Reshaping a nanobody against EsaB from Macrococcus

The starting design was a nanobody of 122 residues, modelled against the type VII secretion protein EsaB from Macrococcus. Every structure and outcome here came from computation, and none was tested at the bench. Residues are numbered sequentially along each chain, without an antibody numbering scheme.

The target sequence: MKNHIDITFQMINSKEKYDLSIPEFITFNELYLLVCDAYQIDVSLNYPIFKNLNKGIVMTPDDIVSEQVISNGDLLILL

The starting nanobody: QVQLVETGGGLVQAGGSLRLSCAASGNISSFLIMGWYRQAPGKQRELVAAIAIDGRIKYADSVQGRFTISRDNAKNAVYLQMNSLTPEDTAVYFCNAGRPRRSPGPLLEDYWGQGTQVTVSS

In silico complex, binder last:
Amino acid sequence: MKNHIDITFQMINSKEKYDLSIPEFITFNELYLLVCDAYQIDVSLNYPIFKNLNKGIVMTPDDIVSEQVISNGDLLILL
Amino acid sequence: QVQLVETGGGLVQAGGSLRLSCAASGNISSFLIMGWYRQAPGKQRELVAAIAIDGRIKYADSVQGRFTISRDNAKNAVYLQMNSLTPEDTAVYFCNAGRPRRSPGPLLEDYWGQGTQVTVSS
């Protein structure tokens, strides 16, 4: 049984895409901080908002990953 | 090296209670998420309860109201109080903990205990 989901991550102002295995029981704020730590990106956003392009859904920093409609392979954009 | 050690399993009659404990040894860095999974014979491993470092808690529907998860961040320990046990709770219970990897790839480094048997007789 997996407690992770595989997604593609992209920042809105970048063409770079990252394939991530993300834990389901975290918030999107925690996801942002983990990604910044993993890729040595300076933390610059106080209120990171994500969009799931495949589902057309916006996720706020306090939303929990496992409670959102996300499928393996979905593209999550940090706005 | 981090090792997770579960204790508290055993045999109990239906309606009874058990308390599981799990402590991490080794490097002290804090875990973002700790929790309990279980696996009954012939079934897939399933989440029982998880608790984040900030106190957020999730329970499986089947244990909501009967089980209570807690953690002691200073000891890197997680506990599961199991009340009103039924034979359907019989399984091997596994401790799980995850911490940031701080590198590309999986965002968390997951650790698993070896499991402790819980058997609930009718």
């Amino acid at each position: 049984m997996k407690n992770h989901i595989d997604i593609t991550f992209q920042m809105i102002n970048s063409k770079e895409k990252y394939d991530l295995s993300i834990p389901e029981f975290i918030t999107f704020n925690e996801l942002y901080l983990l990604v910044c730590d993993a890729y040595q990106i300076d933390v610059s956003l106080n209120y990171p908002i994500f969009k799931n392009l495949n589902k057309g859904i916006v996720m706020t920093p306090d939303d929990i990953v496992s409670e959102q409609v996300i499928s393996n392979g979905d593209l999550l954009i940090l706005l | 090296q981090v090792q997770l050690v579960e204790t508290g399993g055993g045999l109990v009659q239906a309606g009874g209670s058990l308390r599981l404990s799990c402590a991490a040894s080794g490097n002290i860095s804090s875990f973002l998420i700790m929790g309990w999974y279980r696996q009954a014979p012939g079934k897939q491993r399933e989440l029982v309860a998880a608790i984040a470092i900030d106190g957020r808690i999730k329970y499986a529907d089947s244990v909501q109201g009967r089980f209570t998860i807690s953690r002691d961040n200073a000891k890197n320990a997680v506990y599961l109080q199991m009340n009103s046990l039924t034979p359907e709770d019989t399984a091997v219970y596994f401790c799980n903990a995850g911490r940031p990897r701080r590198s590309p790839g999986p965002l968390l480094e997951d650790y698993w205990g070896q499991g402790t048997q819980v058997t609930v007789s009718s």

The nanobody's CDR3 loop lay across a target strand and helix. Its Leu107 made a backbone hydrogen bond with the target's Ser21 and nestled against Ile22, Pro23, Leu34 and Val35, while its Arg102 formed a salt bridge with the target's Asp37. Nearby, the binder's Ile33, Ala50 and Lys58 gathered around the target's Phe25, and its Arg56 paired with the target's Glu30. Each variant was made from the best design so far and compared with it.

We began with P106R, in CDR3, where the proline only grazed the target's Ser21. Predicted binding was stronger, and the change was kept. The arginine lay against the target's His4 and Ser21 and hydrogen-bonded to His4. The binder's Gly105 also gained a backbone hydrogen bond with Ser21, and its Leu107 traded the target's Pro23 for Leu20. A long polar side chain and a less constrained backbone probably helped the loop settle along the strand.

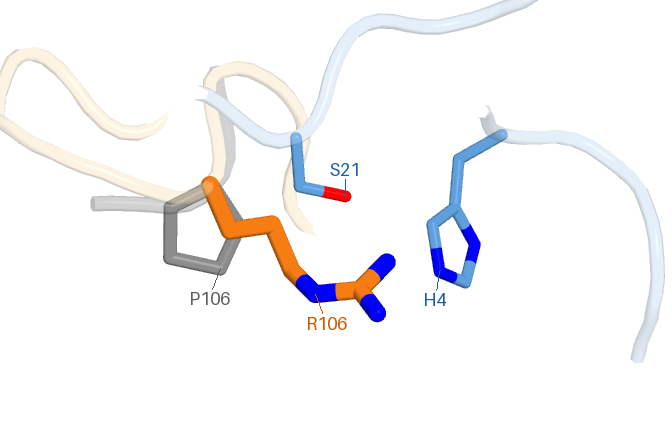
P106R beside the target's His4 and Ser21, with the old side chain in gray, the new one in orange and target residues in blue. Here and below, any dashes link polar atoms that lie close in one sampled model; the discussion ignores those that don't recur across predictions.

R106Y replaced that arginine, with its hold on the target's His4 and Ser21, by an aromatic residue. The modelled interface deteriorated sharply. Tyrosine still touched both residues but made no hydrogen bond to His4, suggesting that covering this surface was not enough without arginine's flexible reach or charged tip.

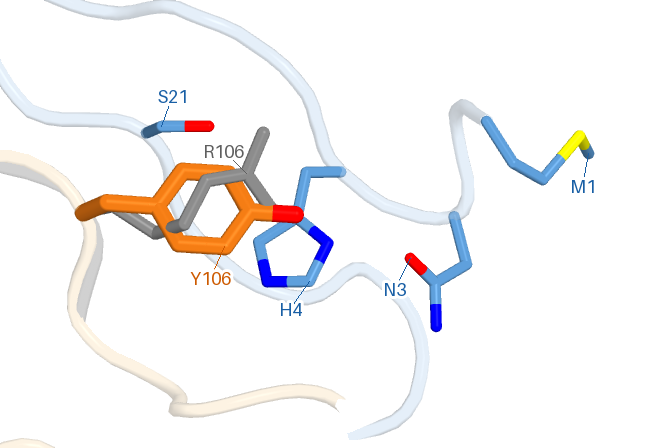
R106Y with the target's Met1, Asn3, His4 and Ser21.

In CDR2, I57V shortened an isoleucine that just brushed the target's Phe25. Computed binding stayed about level, so Ile57 remained. Valine had no lasting contact with the target, and the lost touch had apparently been worth little.

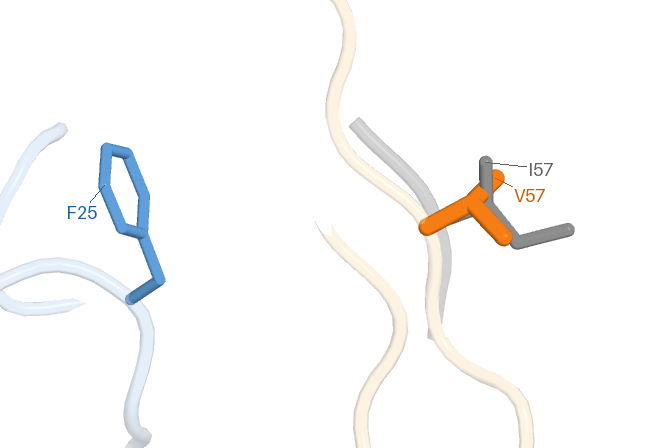
I57V near the target's Phe25.

Also in CDR2, A50P changed an alanine that rested against the target's Phe25. The modelled interface improved, and the proline was carried forward alongside Arg106. It kept the contact, and the binder's Arg56 now leaned on Phe25 too. Proline's compact ring may have filled the space beside the aromatic ring more snugly.

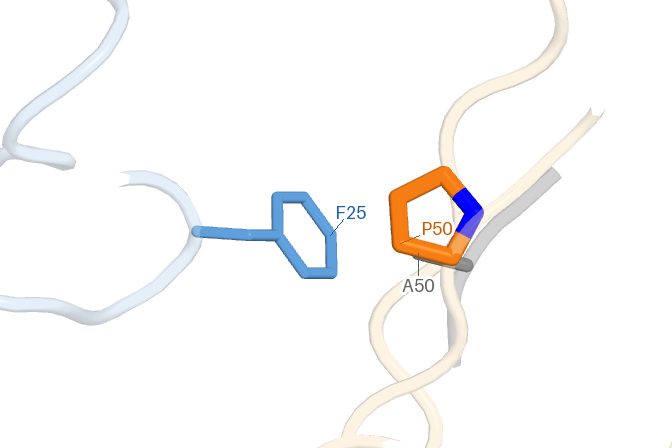
A50P beside the target's Phe25.

Back in CDR3, P104V replaced a proline lying against the target's Tyr39. Predicted binding was weaker. Valine still met Tyr39, but hydrogen bonds disappeared between the binder's Gly105 backbone and Tyr39, and between its Asp110 and the target's His4. The proline had probably been holding the loop in a shape that lined up those bonds.

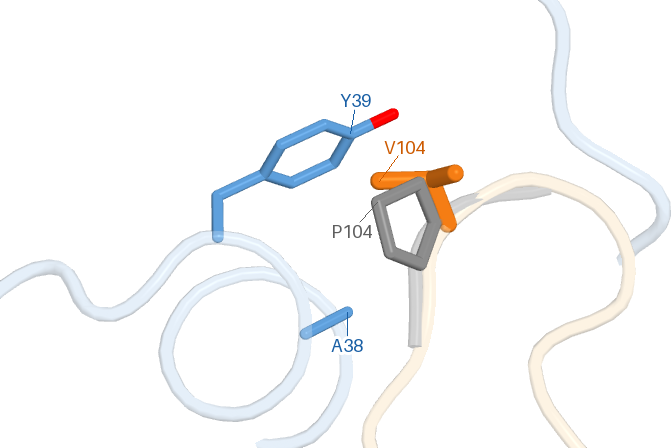
P104V with the target's Ala38 and Tyr39.

D54P removed a CDR2 aspartate that sat close to the target's Glu30, one negative charge beside another. Computed binding fell steeply. The proline made no steady contact, and the binder's Arg56 and Lys58 both left the target's Phe25, which its Leu47 now touched. Any relief from repulsion was likely outweighed by distortion of the CDR2 turn.

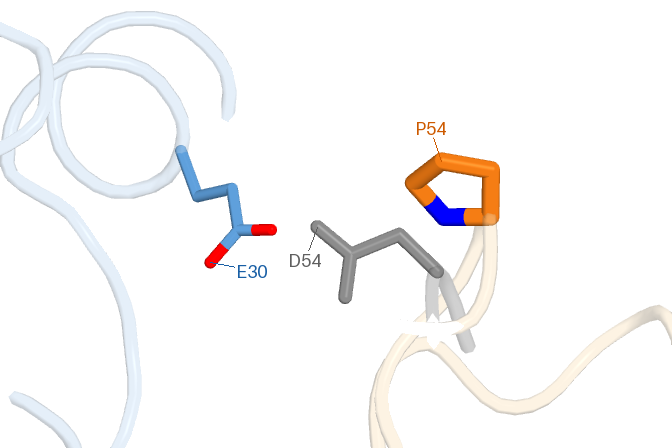
D54P near the target's Glu30.

R106S put a small polar residue in place of the arginine lying along the target's Ser21. Predicted binding was much weaker. Serine scarcely reached Ser21, the binder's Asp110 lost its hydrogen bond to His4, and its Arg56 left the target's Thr27. A new bond from the binder's Tyr37 to the target's Asn3 did not compensate. Taken with the tyrosine, this suggested that neither polarity nor bulk alone could stand in for arginine.

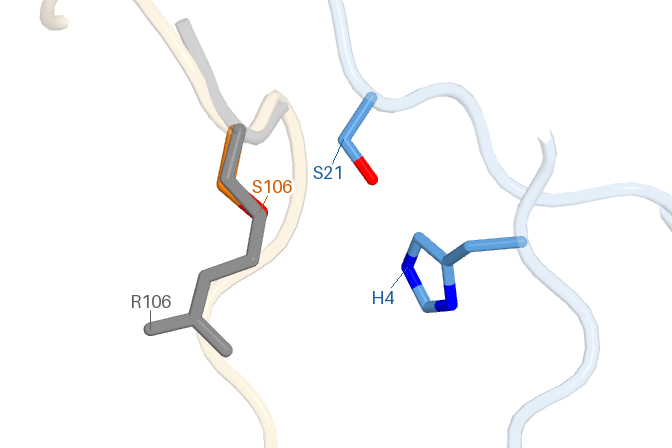
R106S with the target's His4 and Ser21.

With R102Y, the residue replaced was the CDR3 arginine that lay against the target's Asp37 and formed a salt bridge with it. The modelled interface deteriorated. Tyrosine stayed in contact with Asp37, but a neutral ring cannot pair with its charge, which was the likely cost.

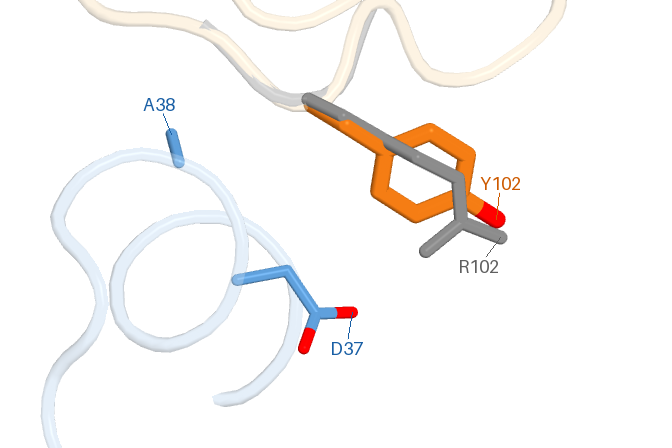
R102Y beside the target's Asp37 and Ala38.

P100V changed a CDR3 proline that touched the target's Leu34. Predicted binding hardly moved, and the proline stayed. Valine met Leu34 as well, although the binder's Ile33 lost a contact with the target's Ile26. Either small nonpolar side chain seemed to serve here.

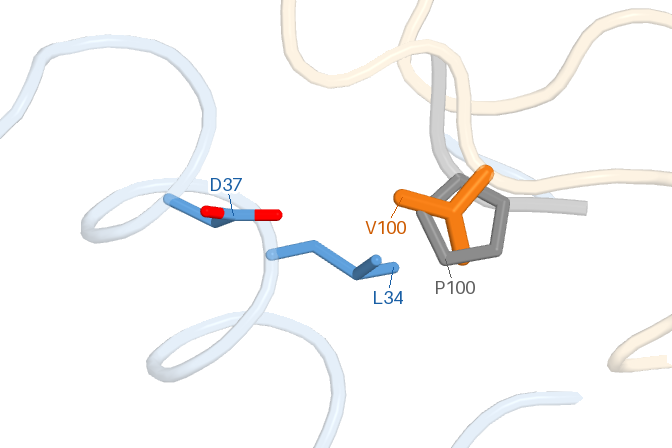
P100V with the target's Leu34 and Asp37.

P50F placed an aromatic side chain where the proline met the target's Phe25. Computed binding went down a long way. The phenylalanine touched Phe25, as did the binder's Leu47, but Arg56 and Lys58 lost their contacts with it. The large ring probably crowded a site that several binder residues had shared.

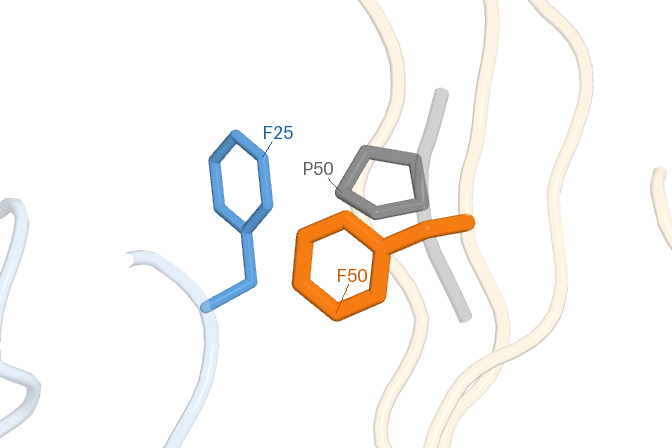
P50F beside the target's Phe25.

G105P altered the CDR3 glycine whose backbone hydrogen-bonded to the target's Ser21 and Tyr39. The modelled interface deteriorated badly. Proline kept the Ser21 bond and touched the target's Leu20, and the binder's Pro104 reached the target's Ala38, but the Tyr39 bond was gone. Proline lacks both the backbone NH and the flexibility of glycine, and either loss could have been responsible.

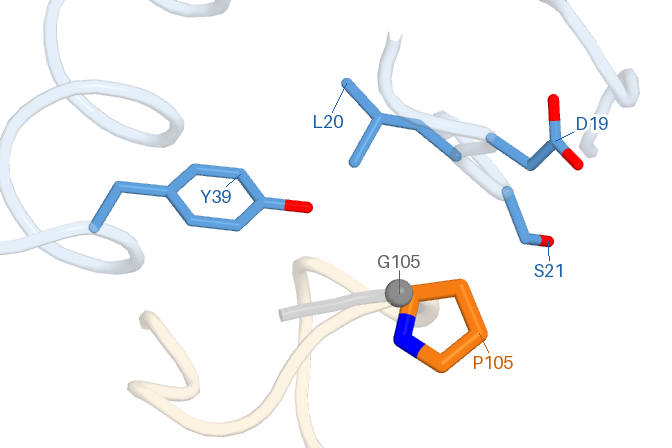
G105P with the target's Asp19, Leu20, Ser21 and Tyr39.

S103L enlarged a CDR3 serine that only skimmed the target's Ala38. Computed binding was essentially unchanged, so the serine was retained. Leucine made no more of Ala38, and a new contact between the binder's Arg45 and the target's Met1 brought no evident benefit. This side chain seemed to lie at the margin of the interface.

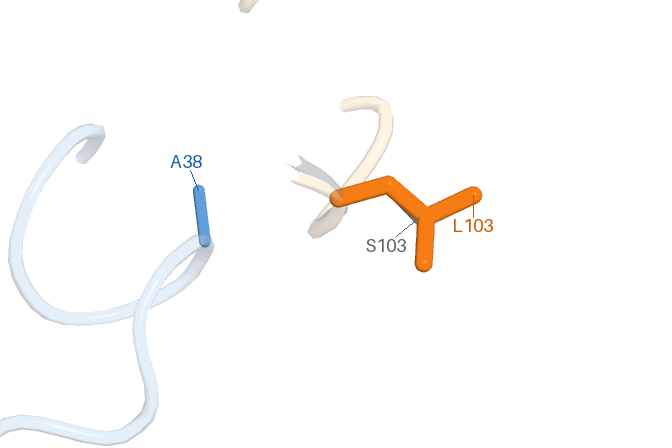
S103L near the target's Ala38.

L108V trimmed a CDR3 leucine in contact with the target's Pro23 and Leu34. Predicted binding went up, and valine joined Arg106 and Pro50 in the best design so far. It kept both contacts, while the binder's Ile33 lost its touch on the target's Ile26. The contacts did not explain the gain, though a shorter, branched side chain may have fitted more easily.

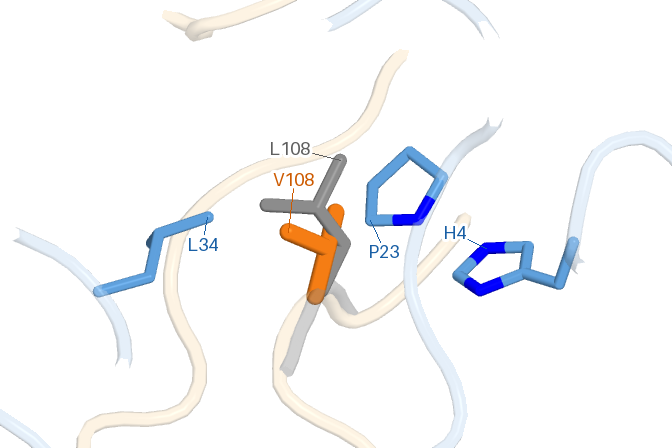
L108V with the target's His4, Pro23 and Leu34.

P50A then restored the original alanine in place of the proline against the target's Phe25. Computed binding went down. Alanine still touched Phe25, and the binder's Tyr37 gained a contact with the target's Asn3, but Arg56 slipped off Phe25. This mirrored A50P and supported the idea that proline, between alanine and phenylalanine in size, helped arrange its neighbors around the ring.

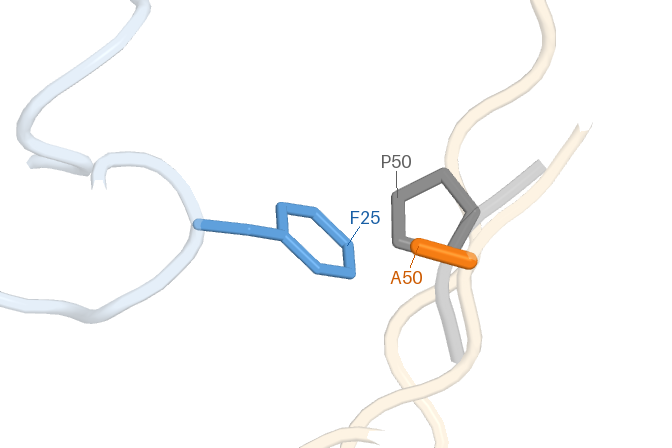
P50A beside the target's Phe25.

In CDR1, L32K put a positive charge in place of a leucine that rested on the target's Leu34. Predicted binding was far weaker. Lysine found no stable partner, not even the target's Glu30. The binder's Ile33 picked up Ile26 and its Val108 picked up His4, but these evidently could not replace the hydrophobic pairing of the leucines.

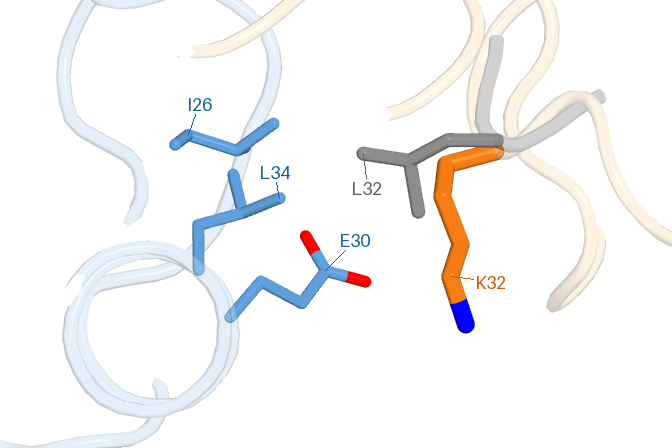
L32K with the target's Ile26, Glu30 and Leu34.

Next door, I33E introduced a negative charge where isoleucine sat against the target's Phe25. Computed binding dropped heavily. Glutamate only brushed Pro23 and Phe25. The binder's Arg56 lost its hydrogen bond to the Phe25 backbone and its contact with Thr27, and Asp110 lost its bond to the target's Asn3. A carboxylate, costly to strip of water, probably unsettled this nonpolar patch.

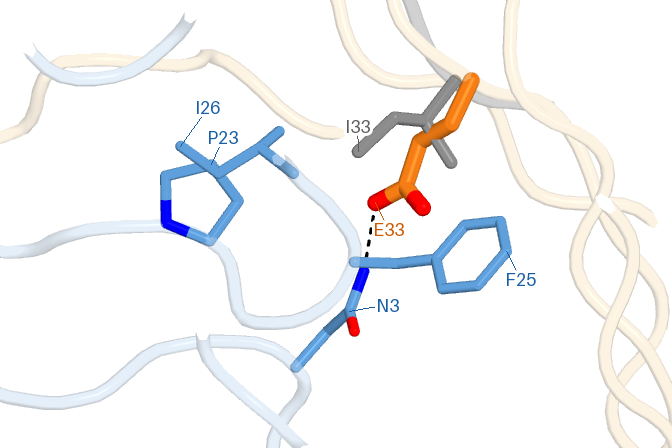
I33E with the target's Asn3, Pro23, Phe25 and Ile26.

I33F exchanged the same isoleucine, the neighbor of the target's Phe25, for a larger hydrophobic residue. The modelled interface deteriorated. The new ring lay against the target's Pro23 instead of Phe25, and the binder's Arg56 also left Phe25, while Tyr37 gained a contact with Asn3. Together with the glutamate, this implied that position 33 needed the right shape as well as nonpolar character.

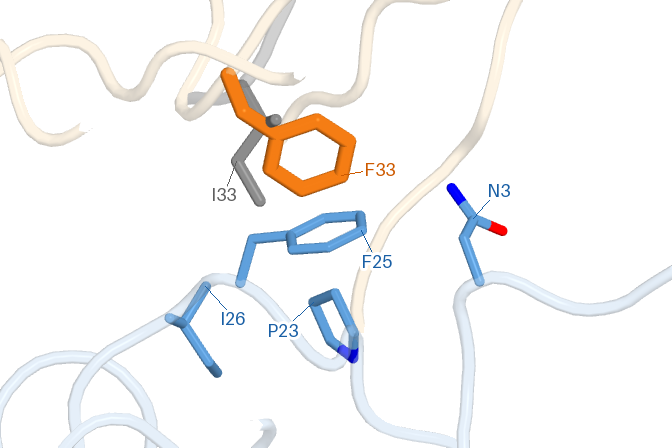
I33F with the target's Asn3, Pro23, Phe25 and Ile26.

The best design overall carried A50P/P106R/L108V. Its predicted binding was much stronger than that of the starting design, and its interface was modelled with confidence.

The final sequence: QVQLVETGGGLVQAGGSLRLSCAASGNISSFLIMGWYRQAPGKQRELVAPIAIDGRIKYADSVQGRFTISRDNAKNAVYLQMNSLTPEDTAVYFCNAGRPRRSPGRLVEDYWGQGTQVTVSS

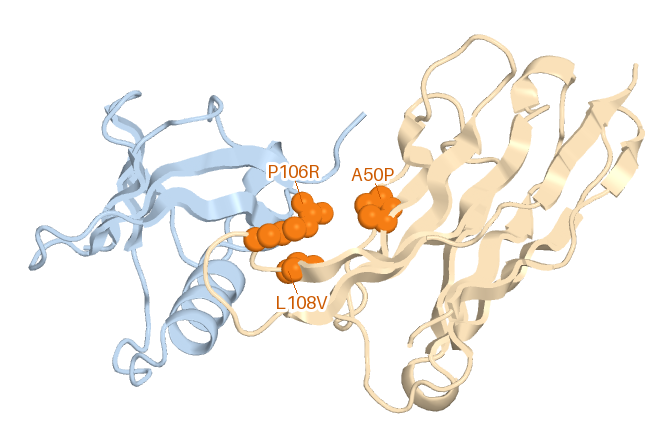
The whole final complex, with the target in pale blue, the binder in pale orange and the side chains that differ from the start as orange spheres.

So what did this target want from a binder? Around the target's Phe25, the predictions favored compact nonpolar side chains, isoleucine at binder position 33 and proline at 50, with room left for Arg56 and Lys58. Over the target's Pro23 and Leu34 they favored hydrophobic cover: leucine at 32, valine at 108, and proline or valine at 100. Leu107 sat at the heart of that surface and Arg56 bridged to Glu30, though neither was varied.

Along the target's His4, Ser21 and Tyr39, the predictions favored Pro104 and Gly105, which seemed to position the backbone hydrogen bonds, followed by a long, charged arginine at 106. Opposite the target's Asp37 they favored another arginine, at 102. Positions 57 and 103 were indifferent to the changes tried. The things to avoid, by these predictions, were charges at 32 or 33, aromatic bulk at 33 or 50, proline at 54 or 105, and giving up the arginine at 102 or 106.